Side-chain replacements in a minibinder for aq_1857

The target was the bacterial protein aq_1857, or possibly one domain of it.

Target sequence: MQEQAQQFIFKVTDKAVEEIKKVAQENNIENPILRIRVVPGGCSGFQYAMGFDDTVEEGDHVFEYDGVKVVIDPFSMPYVNGAELDYVVDFMGGGFTIRNPNATGSCGCGSSFSCG

Starting binder: SSPLYERIRRRVIRRMIRRGYIGDDGEYTPLEEYYIDFIARKVLRKVKESGDYSDEKIEKLIEKRFRYMAFFFKIHAQ

All structures were computed, and the effect of each replacement was inferred from the predicted interface rather than measured.

1. The first design carried p.Tyr34Met in binder helix 2, where tyrosine lay against target Arg37, Val39 and Ala49. With methionine installed, the binder was predicted to be inferior. The same three contacts remained, but a flexible chain probably covered these strand residues less well than a flat ring. The starting binder remained the current lead.

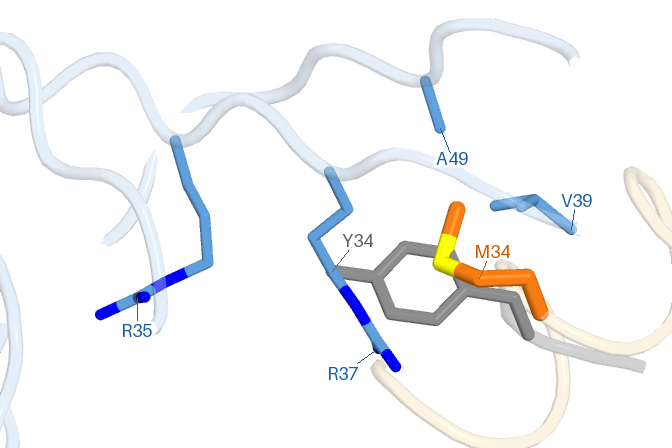
The p.Tyr34Met replacement, with the old side chain gray, the new one orange, and target Arg35, Arg37, Val39 and Ala49 blue. The close-ups each come from a single predicted structure, whose polar contacts are dashed; the text counts only contacts that most of the models share.

2. This design combined p.Lys46Phe, p.Arg67Ile and p.Phe72Tyr. Lys46 and Arg67 only grazed target Asp54 and Asn27, respectively, whereas Phe72, in helix 3, nestled against target Leu34, Met50, Gly51 and Phe52. Together, the replacements appeared to disfavor binding in the model and were dropped. The binder shifted, weakening its helix 2 packing, and Tyr72 kept only target Met50 and Gly51. A hydroxyl may have been unwelcome in this nonpolar site.

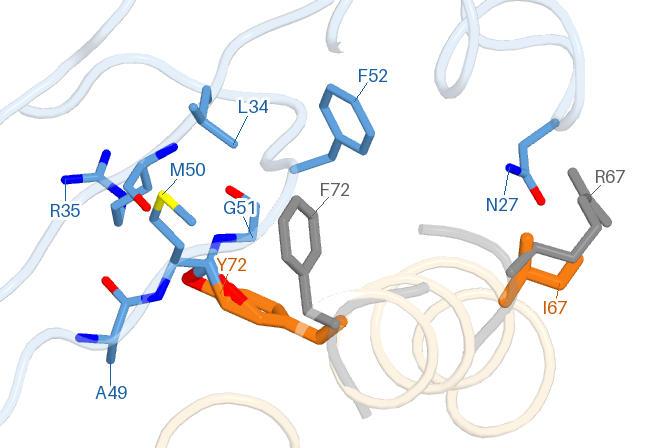
The p.Phe72Tyr and p.Arg67Ile replacements, with target Asn27, Leu34, Met50 and Phe52.

3. The binder was altered by p.Tyr34Trp, p.Tyr68Ile and p.Met69Asn. Tyr34 had its original three partners, Tyr68 touched target Ile29 and Phe52, and Met69 touched target Gly51. The predicted grip tightened, and this design became the current lead. Trp34 additionally reached target Arg35 and Met50, Ile68 added target Asn27, and Asn69 hydrogen-bonded to the backbone of target Phe52. Broader coverage and a satisfied backbone group could both have helped, although their contributions were not separated.

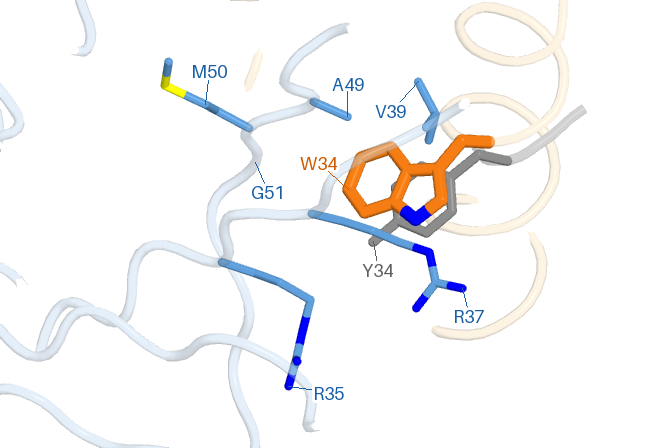
The p.Tyr34Trp replacement, with target Arg35, Arg37, Val39, Ala49 and Met50.

4. Next came p.Tyr35Leu, p.Phe38Val and p.Lys42Trp, all in helix 2. Tyr35 hydrogen-bonded to the backbone of target Met50, Phe38 covered target Arg35 and Gly51 to Asp53, and Lys42 formed salt bridges with target Asp53 and Glu57. The binder was expected to bind far less tightly, and the current lead stood. No reliable complex emerged, perhaps because two rings and their associated packing, along with a hydrogen bond, disappeared at once.

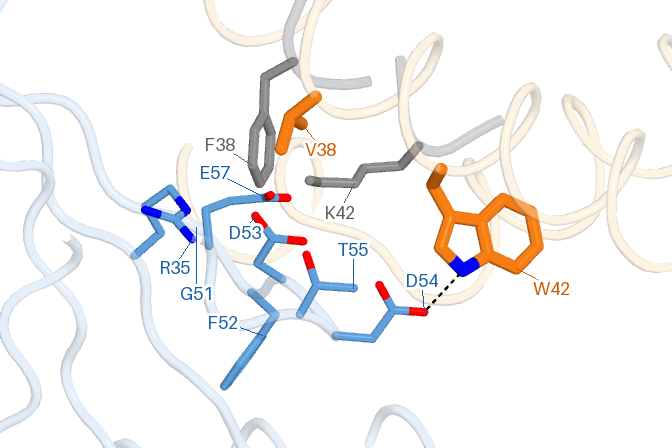
The p.Lys42Trp and p.Phe38Val replacements, with target Arg35, Phe52, Asp53 and Glu57.

5. The replacements p.Phe38Tyr and p.Phe72Leu changed two rings that both touched target Gly51 and Phe52. With them installed, the binder was predicted to be far inferior and was set aside. It moved on the target, Tyr38 traded packing for a hydrogen bond to the target Phe52 backbone, and Leu72 no longer reached target Leu34. The new bond apparently could not repay the lost packing.

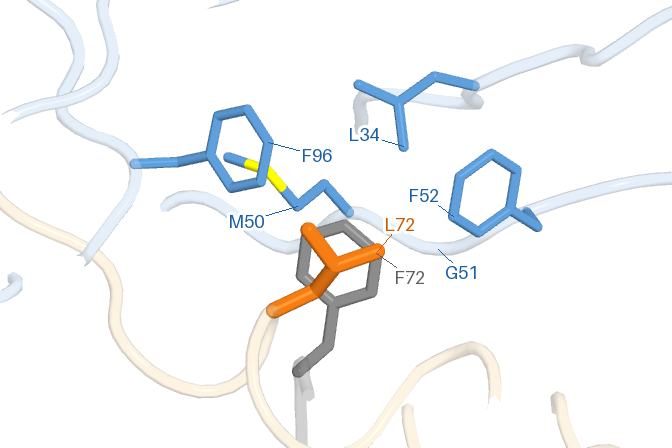
The p.Phe72Leu replacement, with target Leu34, Met50, Phe52 and Phe96.

6. This design joined p.Tyr35Phe, p.Asn69Val and p.Phe72Met. Tyr35 and Asn69 bonded to the target backbone at Met50 and Phe52, respectively, while Phe72 occupied the site between target Leu34 and Phe96. The combination appeared to disfavor predicted binding strongly and was discarded. Its placement was uncertain, plausibly because neither Phe35 nor Val69 had a side chain capable of hydrogen bonding.

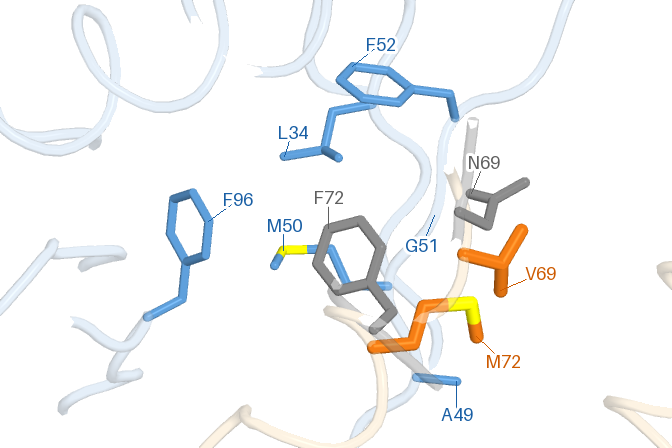
The p.Phe72Met and p.Asn69Val replacements, with target Leu34, Met50, Phe52 and Phe96.

7. The current lead was altered by p.Trp34Leu, p.Lys42Asn and p.Asn69Val, at residues that respectively covered the target strands, paired with target Asp53 and Glu57, and bonded to the target Phe52 backbone. Its modelled grip loosened greatly, so none was retained. No dependable arrangement was found. Leucine's smaller surface and the loss of polar contacts were both possible causes.

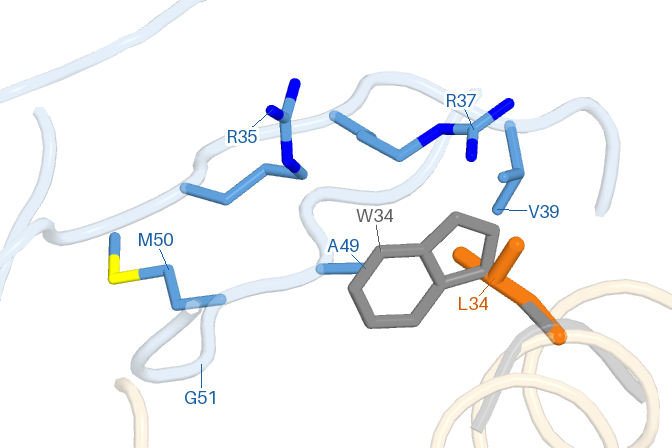
The p.Trp34Leu replacement, with target Arg35, Arg37, Val39, Ala49 and Met50.

8. Helix 3 received p.Ile68Pro, p.Phe71Glu and p.Phe72Trp. Ile68 touched target Asn27, Ile29 and Phe52, Phe71 touched target Tyr87, Gly95 and Phe96, and Phe72 filled the adjacent site. Far weaker binding was expected, and the design was abandoned. The model could not place it convincingly. Proline may have disrupted the helix, glutamate brought charge to a nonpolar surface, and tryptophan may have been too bulky.

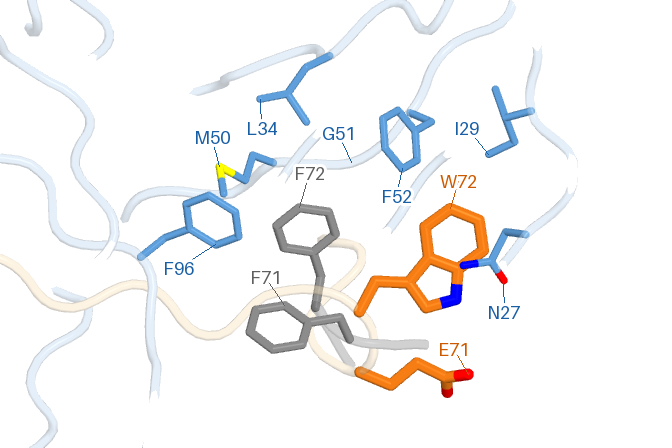
The p.Phe72Trp and p.Phe71Glu replacements, with target Ile29, Leu34, Phe52 and Phe96.

9. The replacements p.Pro30Ser, p.Phe38Gln and p.Arg45Thr spanned helix 2. Pro30 rested on target Pro40, Phe38 on target Arg35 and Gly51 to Asp53, and Arg45 on target Thr55. The resulting binder was predicted to be far inferior, leaving the current lead unchanged. It had no well-defined position, possibly because small or polar residues offered too little packing surface.

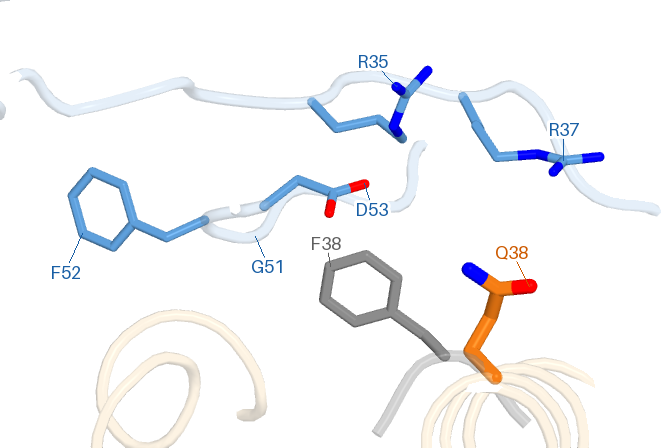
The p.Phe38Gln replacement, with target Arg35, Gly51, Phe52 and Asp53.

10. This design paired p.Lys42Leu with p.Lys64Arg. Lys42 bridged target Asp53 and Glu57, while Lys64 had no consistent partner. Together, they appeared to favor binding in the model, and the design became the current lead. Leu42 lay against target Asp53 and Asp54, and Arg64 hydrogen-bonded to the target Asn27 backbone. Binder Arg41 and Arg45 took over the salt bridges to Glu57 and Asp53, respectively, so packing was apparently gained without sacrificing charge pairing.

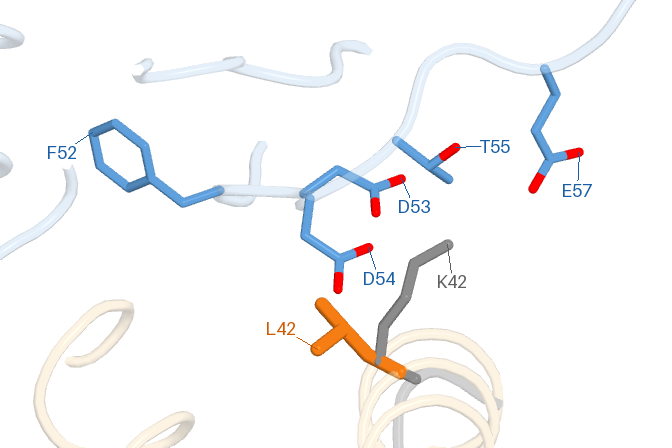
The p.Lys42Leu replacement, with target Asp53, Asp54 and Glu57.

11. The binder was altered by p.Trp34Tyr, p.Lys46Tyr and p.Phe72Ser. Trp34 covered the target strands, Lys46 formed a salt bridge with target Asp54, and Phe72 filled its nonpolar site. The predicted grip loosened sharply, and the design was dropped. No credible complex was obtained. Serine would have left the Phe72 site largely empty, a likely but unisolated cause.

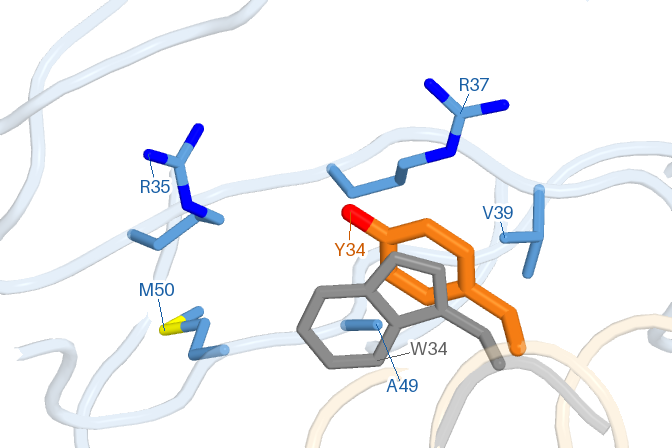
The p.Trp34Tyr replacement overlaid on the earlier design's pose, with target Arg35, Arg37, Val39 and Ala49.

12. Here p.Thr29Ser, at a loop residue without steady target contact, accompanied p.Trp34Tyr and p.Leu42Lys, which reverted residues lying on the target strands and acidic loop. The binder was expected to bind less tightly and was not kept. Ser29 gained no partner, and Tyr34 lost target Arg35. Lys42 paired with target Asp53, but binder Arg41 and Arg45 lost their salt bridges, suggesting that lysine competed with its neighbors.

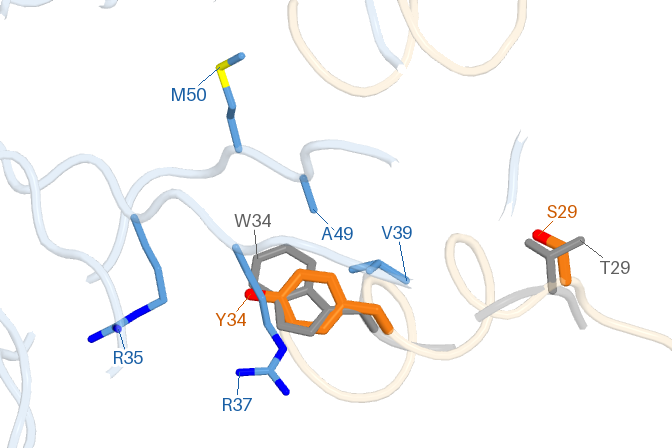
The p.Trp34Tyr and p.Thr29Ser replacements, with target Arg35, Arg37, Val39 and Ala49.

13. This design carried p.Pro30Phe, p.Asn69His and p.Phe71Tyr, at residues contacting target Pro40, the Phe52 backbone and Phe96, respectively. It was predicted to be a roughly equivalent binder, and the current lead was retained. Phe30 still touched Pro40, His69 preserved the backbone bond, and Tyr71 exchanged Phe96 for target Gly94 and Gly95, hydrogen-bonding to the Gly94 backbone. Each replacement seemingly preserved or substituted for the earlier interaction.

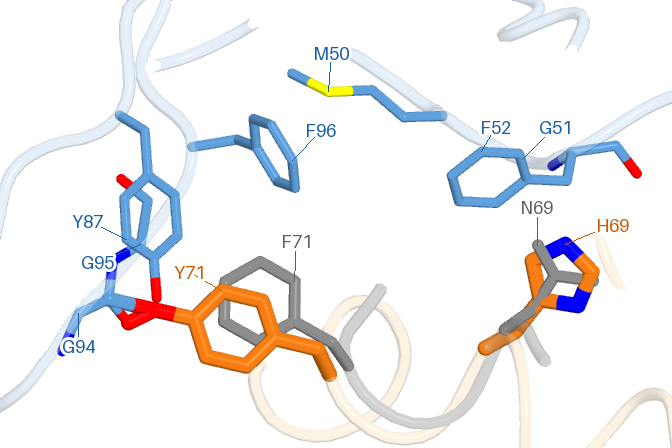
The p.Phe71Tyr and p.Asn69His replacements, with target Phe52, Gly94, Gly95 and Phe96.

14. The replacement p.Phe66Ile changed a helix 3 residue with no stable target contact. Taken on its own, it appeared roughly neutral for predicted binding and was not adopted. Isoleucine also made no lasting contact, which probably explained the tolerance.

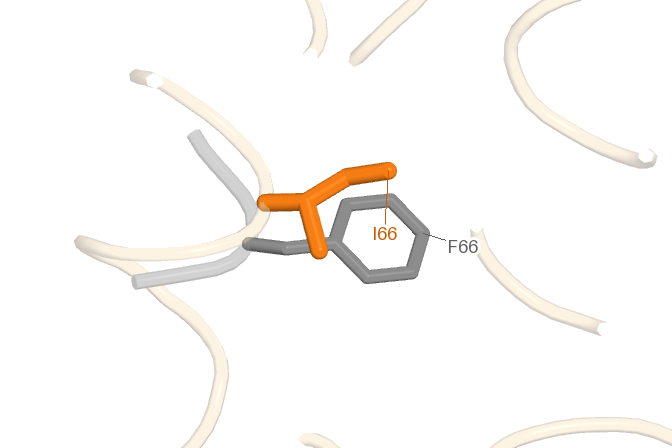
The p.Phe66Ile replacement, with no target residue near enough to be drawn.

15. The binder was altered by p.Phe73Leu, at another helix 3 residue lacking a steady target partner. Its modelled grip tightened, and this design became the current lead. Leucine gained no partner either, so the contacts did not explain the result.

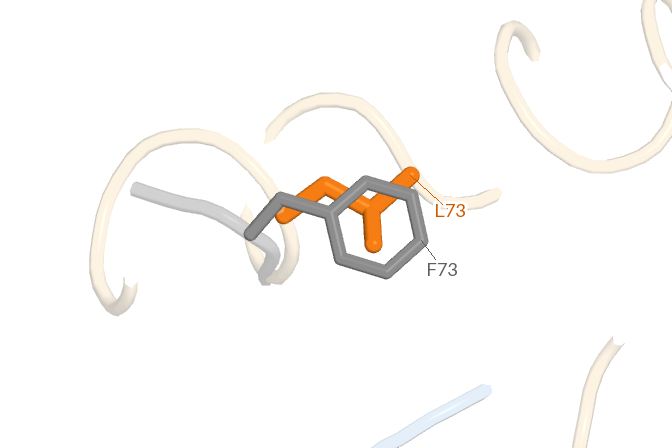
The p.Phe73Leu replacement, with no target residue within drawing range.

16. The replacement p.Ile68Met changed a side chain seated among target Asn27, Ile29 and Phe52. With it, the binder was expected to bind less tightly, so isoleucine stayed. Methionine retained only Ile29, and helix 2 contacts rearranged. A compact, branched side chain apparently fitted this corner better.

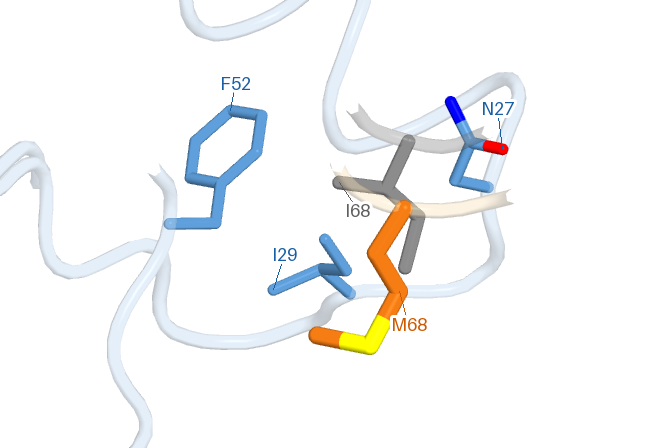
The p.Ile68Met replacement, with target Asn27, Ile29 and Phe52.

17. This design combined p.Arg45Lys and p.Ile68Phe. Arg45 bridged target Asp53 and Asp54, and Ile68 had the same three partners. The binder was predicted to be inferior and was set aside. Lys45 merely brushed target Thr55, while Phe68 lost target Phe52. Lysine may have lacked the reach of arginine's broad charged group, and the ring may have fitted poorly.

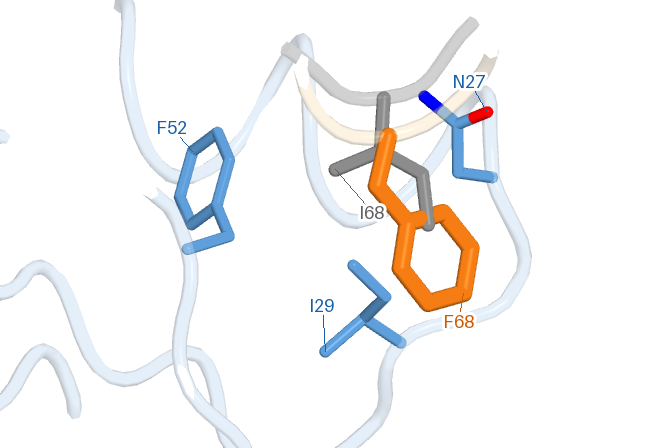
The p.Ile68Phe replacement, with target Asn27, Ile29 and Phe52.

18. The replacements p.Trp34Asp, p.Arg64Leu and p.Phe72Val affected the two large aromatic contacts and the hydrogen bond to the target Asn27 backbone. Together, they appeared to disfavor predicted binding severely and were discarded. The complex could not be modelled with confidence, probably because much of the packing surface had been removed.

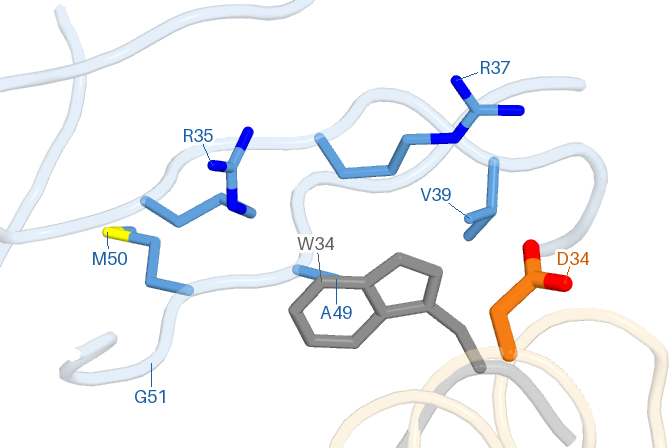
The p.Trp34Asp replacement overlaid on the earlier design's pose, with target Arg35, Arg37, Val39 and Ala49.

Design 15 was the best overall, with a confidently modelled interface and far better predicted binding than the starting binder. It carried p.Tyr34Trp, p.Lys42Leu, p.Lys64Arg, p.Tyr68Ile, p.Met69Asn and p.Phe73Leu.

Final binder: SSPLYERIRRRVIRRMIRRGYIGDDGEYTPLEEWYIDFIARLVLRKVKESGDYSDEKIEKLIERRFRINAFFLKIHAQ

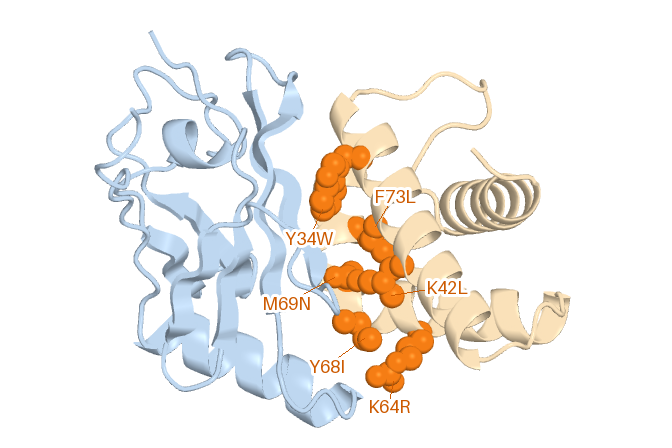
The final complex, with the target pale blue, the binder pale orange, and side chains differing from the start as orange spheres.

The predictions favored aromatic coverage of the target's strands: binder Trp34 across target Arg35, Arg37, Val39, Ala49 and Met50, binder Phe38 over target Gly51 to Asp53, and binder Phe72 between target Leu34 and Phe96. Binder position 68 was best served by compact isoleucine, and position 71 accommodated either phenylalanine or tyrosine. Hydrogen bonds to the target backbone came from binder Tyr35, Arg64 and Asn69, with histidine tolerated at 69. At the target's acidic loop, the favored arrangement was binder Leu42 flanked by Arg41, Arg45 and Lys46. The predictions argued against shrinking the central rings, removing the backbone hydrogen bonds, or placing polar groups at position 72, although most such changes were tested only in combination.